Researcher: The target is a four helix bundle protein from an Oscillospiraceae bacterium: MLKCIRGDIVKENKLIELSMDFSVSVLNAVDSIKGHYALINQIERSATSIGANIHEANYAQSKADFISKLQIALKETYETEYWLELFQKAGFLNEVTTKALLNQCGTIRRLLIASVNTAKNNK

The starting nanobody is: QVQLAESGGGLVQPGGSLRLSCSASGGDSRFELMGWYRQAPGKQRELVASIFNQSGGTTNYADSVKGRFTISRDNVEKRVYLEMNNLKPEDTAVYYCNAAIGVDTYWGQGTQVTVSS

In silico complex, binder last:
């Protein structure tokens, strides 16, 4: 890496913590849903993939690889938001829990966007 | 069967502090989310703060209370607390405890908080 910025390290650590917490929150929320197991598998995959790709970014071989991993995580946030909205509209999950999960996901999404932009603009 | 009981409301001067408490009974310990909402006369009920049921559980706050209010949870006693500092007249409302799991949500009866000189 051309340079190590303390702010980038702090952002990455925060993303790791938040995405792990979000993954656990989603897993706990869907544990109470009966049936619809193919759809539950989809939201579990997308939600946990956010944190997995953020974690993998720590092992990036280049700046381009780092950005690529964060962009994958970002795309997984959009997919997860879709599943959360679908689950609520379909009556699988209450509105209170759904709004809280969307807020967590949105915080991660905004940090990912900022991290990608910072990485692209650094030499 | 699930029952939520709030306590700790009252009258306080601007700049003062209160601590709200809520206990859950009749259900299991699997509530995925607990929190506090408030409703002023003629207004819709709005989120104040919520906390997920997990170690180091993530908190959510309304922008209007960030930095002044703190939500916490005692998982052993199935209680949730709201510490309210630097209270303002606009915080005056009935505060409701909330718990959520699966398709279900539960609400307490509410406790009045009045911030006035």
């Amino acid at each position: 890496m051309l340079k190590c910025i303390r702010g980038d390290i702090v952002k990455e650590n925060k993303l790791i913590e938040l995405s792990m917490d979000f993954s656990v929150s989603v897993l706990n929320a869907v544990d109470s849903i009966k049936g619809h197991y193919a759809l539950i598998n989809q939201i579990e995959r997308s939600a946990t993939s956010i944190g997995a790709n953020i974690h993998e970014a720590n092992y990036a071989q280049s700046k381009a690889d780092f950005i690529s991993k964060l962009q994958i995580a970002l795309k997984e946030t959009y997919e997860t938001e879709y599943w959360l909205e679908l689950f609520q509209k379909a009556g699988f999950l209450n509105e209170v829990t759904t709004k809280a999960l969307l807020n967590q996901c949105g915080t991660i999404r905004r940090l990912l966007i900022a991290s990608v932009n910072t990485a692209k603009n650094n030499k | 069967q699930v029952q939520l009981a709030e306590s700790g409301g009252g009258l306080v001067q601007p700049g003062g502090s209160l601590r709200l408490s809520c206990s859950a009974s009749g259900g299991d310990s699997r509530f995925e989310l607990m929190g506090w909402y408030r409703q002023a006369p003629g207004k819709q009920r709005e989120l104040v703060a919520s906390i997920f049921n997990q170690s180091g559980g993530t908190t959510n706050y309304a922008d209007s209370v960030k930095g002044r209010f703190t939500i916490s949870r005692d998982n052993v006693e199935k209680r949730v607390y709201l510490e309210m500092n630097n209270l303002k007249p606009e915080d005056t409302a009935v505060y409701y405890c909330n718990a959520a799991i699966g398709v279900d949500t539960y609400w307490g009866q509410g406790t009045q908080v009045t911030v006035s000189s």

How does it sit?

Modeller: Every structure and binding outcome here is a computed prediction, not a measurement. Numbering runs sequentially along each chain, without an antibody scheme. The nanobody's CDR2 lies against helical target residues around Ser25 and Gln104, CDR1 reaches Ala29 and Val96, and CDR3 follows the target loop from Phe92 to Asn94.

Researcher: Take nanobody changes Leu33Trp, Phe52Tyr and Gln54Val. Leu33 touches target Val96 and Ala100; Phe52, target Ser25, Ala100, Leu101 and Gln104; Gln54, target Val24 and Ser25.

Modeller: The mutant is predicted to weaken binding greatly and has no reliable pose. Larger rings may crowd the interface, and valine cannot keep glutamine's hydrogen bond to target Ser25.

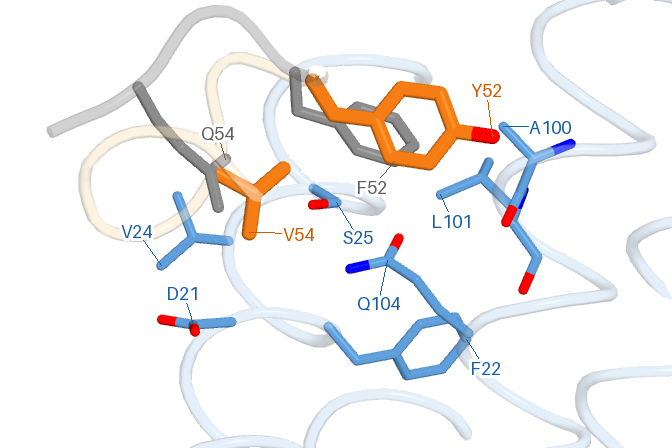
Phe52Tyr and Gln54Val overlaid on the earlier pose near target Ser25 and Leu101, with old side chains gray, new ones orange and target residues blue. Only one of the repeated predictions is pictured each time, with dashes for its possible hydrogen bonds; some don't hold up in repeat predictions, and the text doesn't count them.

Researcher: What about Glu32Thr in CDR1? The glutamate touches target Ala29 and hydrogen-bonds to Asn94 and Thr97.

Modeller: It is predicted to strengthen binding and becomes the incumbent, the design to beat. Threonine keeps only target Ala29, while nanobody Ile101 gains target Ser32. A shorter side chain may let CDR3 settle closer.

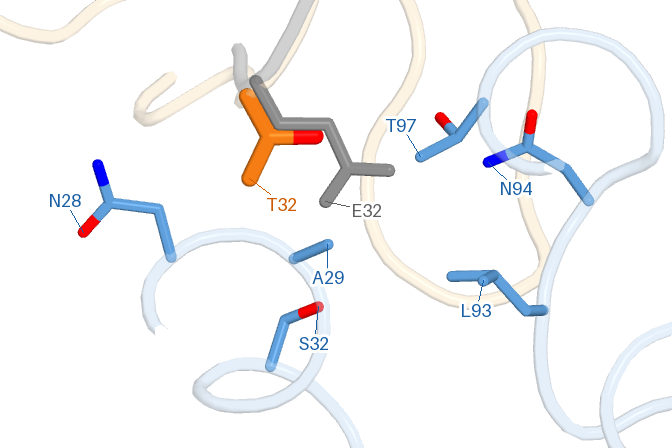
Glu32Thr near target Ala29, Asn94 and Thr97.

Researcher: And Val103Phe, where CDR3 rests on target Phe92?

Modeller: That is computed to be unfavorable. The ring meets target Gly91 instead, perhaps giving up hydrophobic contact with no hydrogen bond in return.

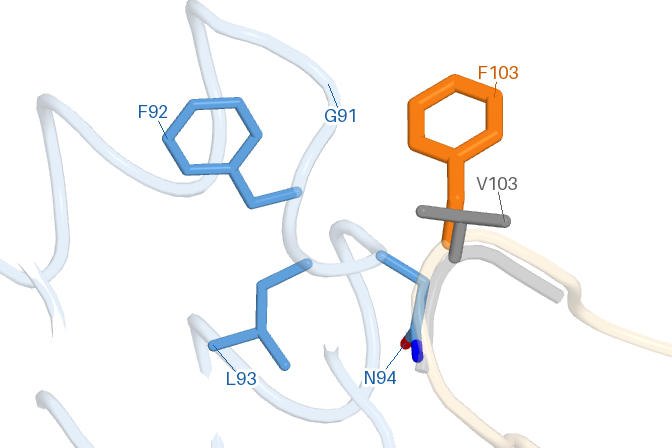
Val103Phe beside target Gly91 and Phe92.

Researcher: Thr58Ile, Ile101Phe and Asp104Glu? Thr58 hydrogen-bonds to target Gln104, Ile101 touches target Ser32, and Asp104 grazes target Asn94.

Modeller: Together they are predicted to be harmful. Ile58 touches target Asp21 and Gln104 without hydrogen bonding, and the others keep their partners. Losing the hydroxyl uncompensated may contribute.

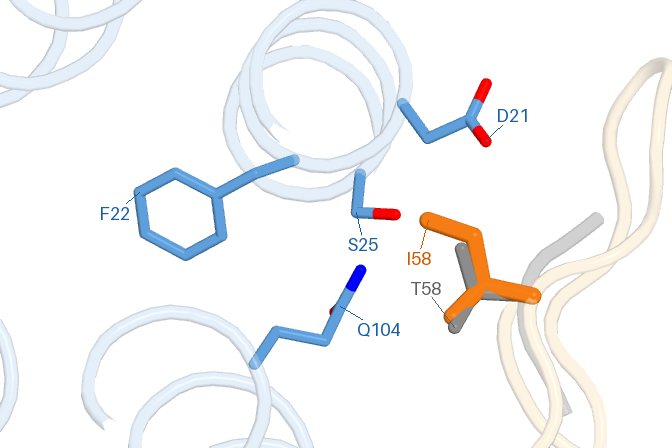
Thr58Ile near target Asp21 and Gln104.

Researcher: Gly56Ser, Asn98Lys and Val103Asp? Gly56 and Asn98 brush target Asp21 and Val96, respectively, and Val103 meets target Phe92.

Modeller: These are computed to be strongly unfavorable, with no dependable pose. Charges beside hydrophobic target residues could be responsible.

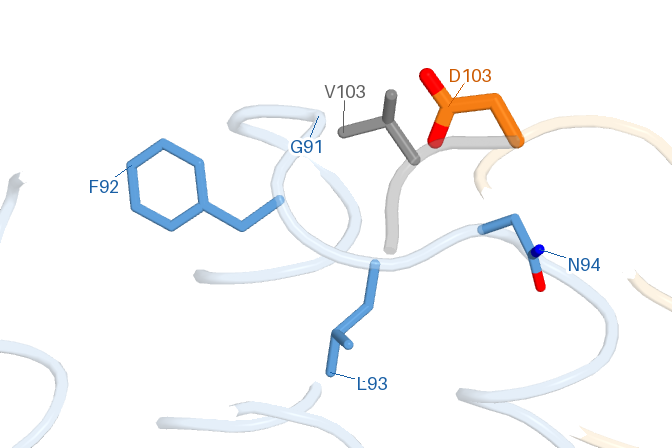
Val103Asp near target Phe92.

Researcher: Consider Thr32Glu, Gln54Asn and Ile101Val. The old residues touch target Ala29, Val24 with Ser25, and Ser32, respectively.

Modeller: This is predicted to be harmless but no better, so the incumbent stays. Glu32 adds target Asn28, while Val101 leaves target Ser32. Asn54 keeps its partners and hydrogen-bonds to target Asp21's backbone, and CDR2 gains backbone hydrogen bonds, possibly offsetting the returning glutamate.

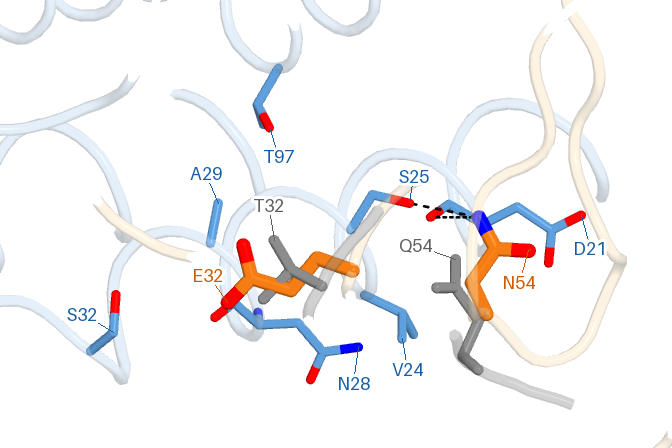
Gln54Asn and Thr32Glu near target Asp21, Ser25 and Ala29.

Researcher: Arg30Thr, Thr58Asn and Asn98Lys? Arg30 has no lasting contact, Thr58 hydrogen-bonds to target Gln104, and Asn98 skims target Val96.

Modeller: Binding is predicted to weaken sharply, and placement becomes uncertain. Lys98 recurs, casting suspicion on a long, charged residue near target Val96, though it never appears alone.

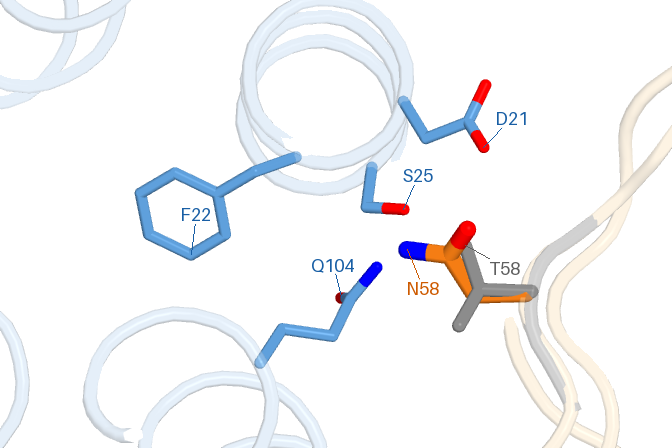
Thr58Asn overlaid on the earlier pose near target Gln104.

Researcher: Phe52His, Val103His and Thr105Met? Phe52 covers the patch around target Leu101, Val103 meets target Phe92, and Thr105 touches target Asn94 and Val96.

Modeller: The combination is predicted to be very harmful, without a convincing pose. Polar histidine may replace those hydrophobic contacts poorly.

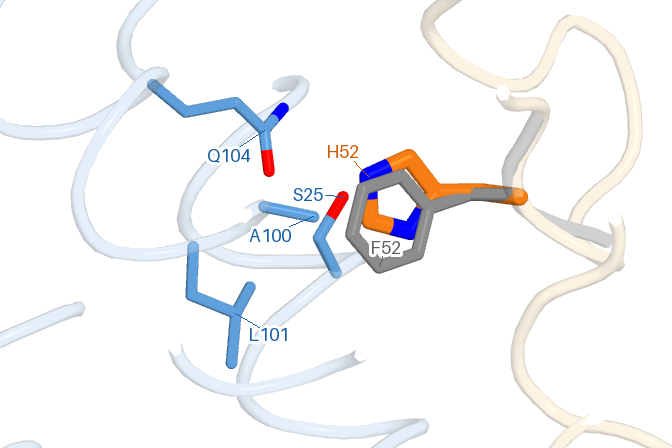
Phe52His overlaid on the earlier pose near target Ala100 and Leu101.

Researcher: Arg30Pro, Phe52Leu and Gly102Asp? Arg30 lacks a regular partner, Phe52 covers that same patch, and Gly102's backbone hydrogen-bonds to target Ser32 and Asn94.

Modeller: They are computed to be highly unfavorable, and no clear pose emerges. Leucine may fit the patch less well than phenylalanine, or the other changes may distort their loops.

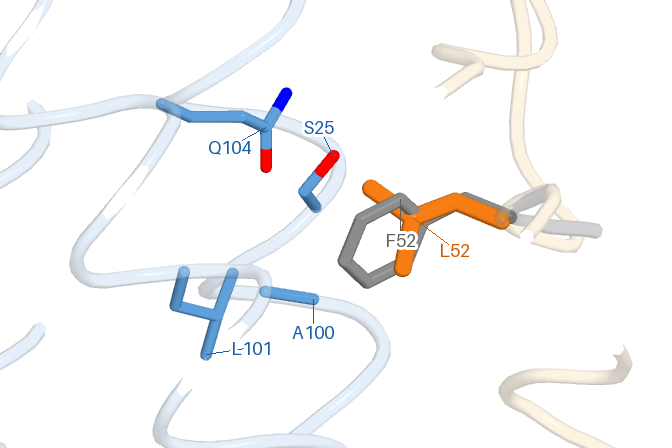
Phe52Leu overlaid on the earlier pose near target Ser25 and Leu101.

Researcher: Gln54Leu, Gly56Asp and Ile101Leu? Gln54 hydrogen-bonds to target Ser25, Gly56 grazes target Asp21, and Ile101 touches target Ser32.

Modeller: This mutant is predicted to weaken binding severely, leaving no trustworthy pose. Leucine lacks a polar group, and Asp56 could repel target Asp21.

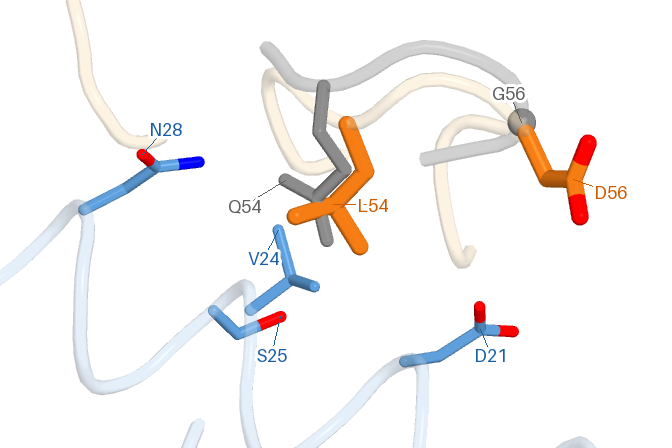
Gln54Leu and Gly56Asp near target Asp21 and Ser25.

Researcher: Gly102Lys alone, where the backbone hydrogen-bonds to target Ser32 and Asn94?

Modeller: It is predicted to be harmful. Bonding to target Asn94 survives, but lysine merely presses against target Ser32, which nanobody Ile101 no longer touches. This stretch probably fits best without a side chain.

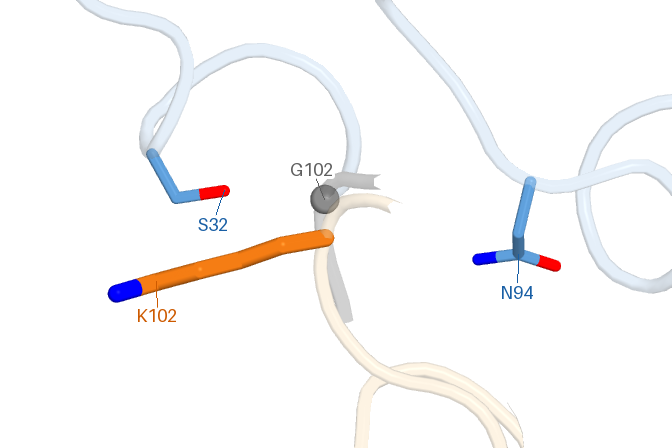
Gly102Lys beside target Ser32 and Asn94.

Researcher: Ile101Val, Val103Arg and Thr105Glu? These CDR3 positions touch target Ser32, Phe92, and Asn94 with Val96, respectively.

Modeller: The set is computed to be favorable and becomes the incumbent. Arg103 hydrogen-bonds to target Gly91's backbone, and Glu105 to that of target Glu95 and Val96, despite Glu95's like charge. Val101 makes only light contact. Nanobody Asn98 and Trp107 settle against target Val96, and Asp104's backbone bonds to target Asn94. Polar side chains gripping exposed backbone may explain the gain, though no change is isolated.

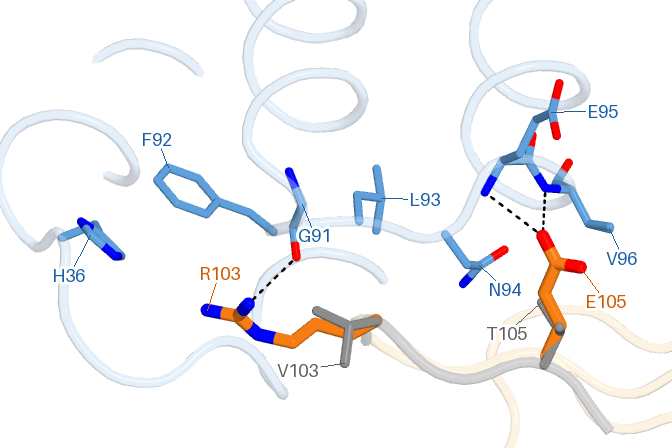
Thr105Glu and Val103Arg near target Gly91, Glu95 and Val96.

Researcher: Thr32Tyr, Gly57Lys and Thr58Gln? Thr32 touches target Ala29, Gly57 has no stable contact, and Thr58 now hydrogen-bonds to target Asp21 and Gln104.

Modeller: They are predicted to be very harmful. Tyr32 spreads across target Ser25, Asn28, Ala29 and Thr97, Lys57 finds no partner, and Gln58 only touches target Asp21. Nanobody Leu33 loses target Ala100 and Phe52 loses target Ser25, suggesting that tyrosine wedges its neighbors away.

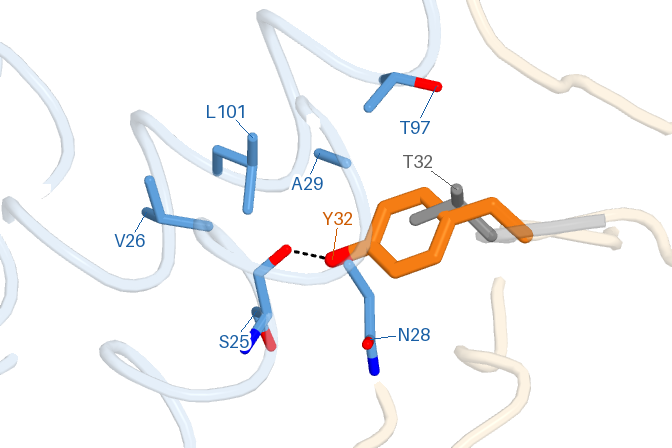
Thr32Tyr near target Ser25, Ala29 and Thr97.

Researcher: Gln54Thr, Gly56Ser and Thr58Pro in CDR2? Gln54 touches target Val24 and hydrogen-bonds to Ser25 and Asp21's backbone. Gly56 is currently unengaged, and Thr58 bonds to target Asp21 and Gln104.

Modeller: This trio is predicted to strengthen binding and is the new incumbent. Thr54 rests on target Val24 and Asn28, while Ser56 hydrogen-bonds to target Asp21 and Pro58 lies against it. Hydrogen bonds are lost overall, so contacts alone don't explain the gain; proline might stiffen the loop.

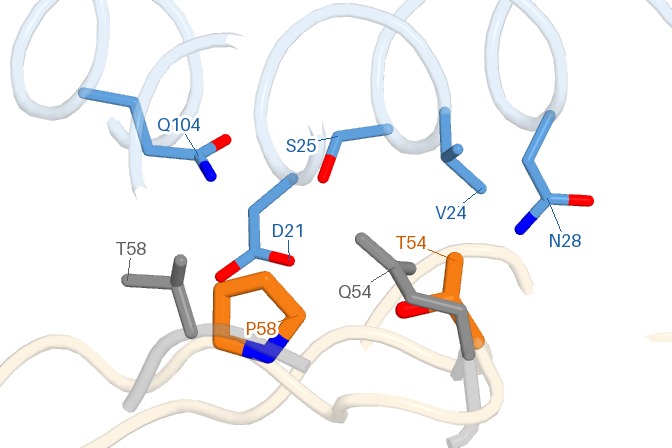
Gln54Thr and Thr58Pro near target Asp21, Val24 and Asn28.

Researcher: Asp28Asn, at a CDR1 position with no persistent target contact?

Modeller: It is computed to be neutral and isn't kept. Asparagine also finds no partner, so this charge seems unimportant.

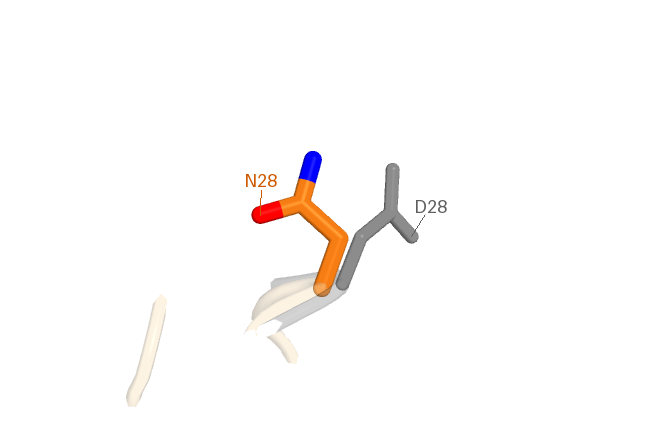
Asp28Asn, with no target residue close enough to show.

Researcher: Ser50Pro in CDR2, where serine just brushes target Ala100?

Modeller: That is predicted to weaken binding greatly. Proline makes no steady contact, and nanobody Pro58, Asn60 and Ala100 lose target Asp21, Asn103 and Val96, respectively. Lacking a backbone NH, proline probably disrupts the strand supporting the binding face.

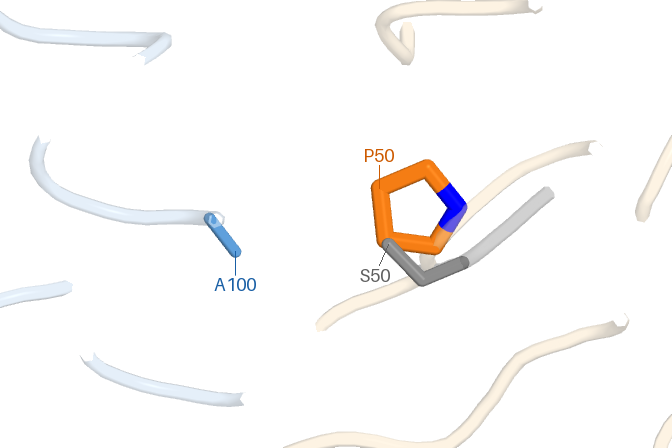
Ser50Pro near target Ala100.

Researcher: Thr32Asn, Pro58Thr and Glu105Val? Thr32 touches target Ala29, Pro58 touches target Asp21, and Glu105 bonds to the target backbone at Glu95 and Val96.

Modeller: These are computed to be unfavorable. Asn32 shifts to target Asn28 and Thr58 to target Gln104, while nanobody Asn98 loses target Val96. Val105 still touches target Asn94 and Val96 but cannot make glutamate's hydrogen bonds, a plausible cost.

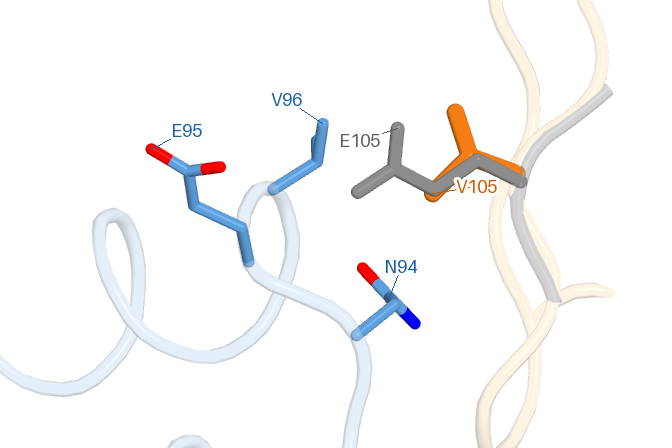
Glu105Val beside target Asn94, Glu95 and Val96.

Researcher: Ser55Arg, where CDR2 makes no consistent contact?

Modeller: It is predicted to be harmless, with no gain, and the incumbent stands. Arginine doesn't engage the target either, presumably staying in solvent.

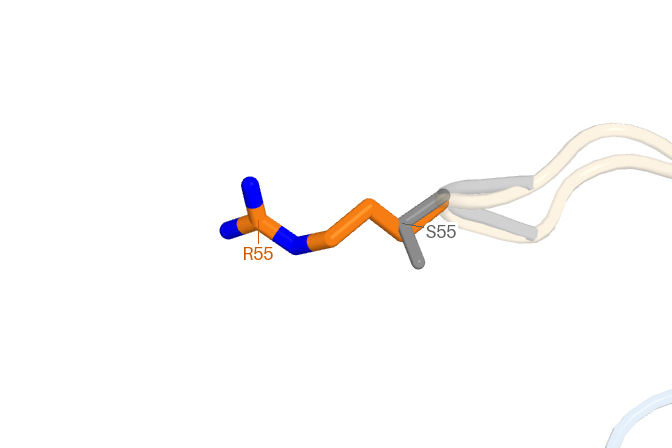
Ser55Arg, with no target residue near enough to show.

Researcher: Which design comes out best?

Modeller: The one carrying Glu32Thr, Gln54Thr, Gly56Ser, Thr58Pro, Ile101Val, Val103Arg and Thr105Glu: QVQLAESGGGLVQPGGSLRLSCSASGGDSRFTLMGWYRQAPGKQRELVASIFNTSSGPTNYADSVKGRFTISRDNVEKRVYLEMNNLKPEDTAVYYCNAAVGRDEYWGQGTQVTVSS

It has a confidently modelled interface and is predicted to bind far better than the start.

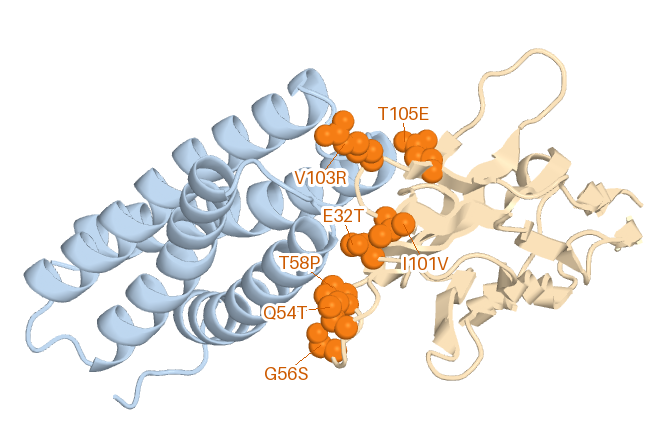
The final complex, target pale blue and nanobody pale orange, with changed side chains as orange spheres.

Researcher: So what does this target want?

Modeller: The predictions favor Phe52 on the patch around target Leu101, and Leu33, Tyr37, Ala100 and Trp107 around target Val96. They favor compact threonine at nanobody position 32, and Gly102 for backbone bonding to target Ser32 and Asn94. As groups, they favor long, polar Arg103 and Glu105 reaching the target backbone, alongside Val101, and compact Thr54, Ser56 and Pro58 near target Asp21 and Val24.

They disfavor nanobody Pro50, Lys102 and Phe103, each unfavorable alone. Replacing Phe52, or introducing Tyr32, Asp56 or Lys98, also looks risky, though that evidence comes only from combined changes.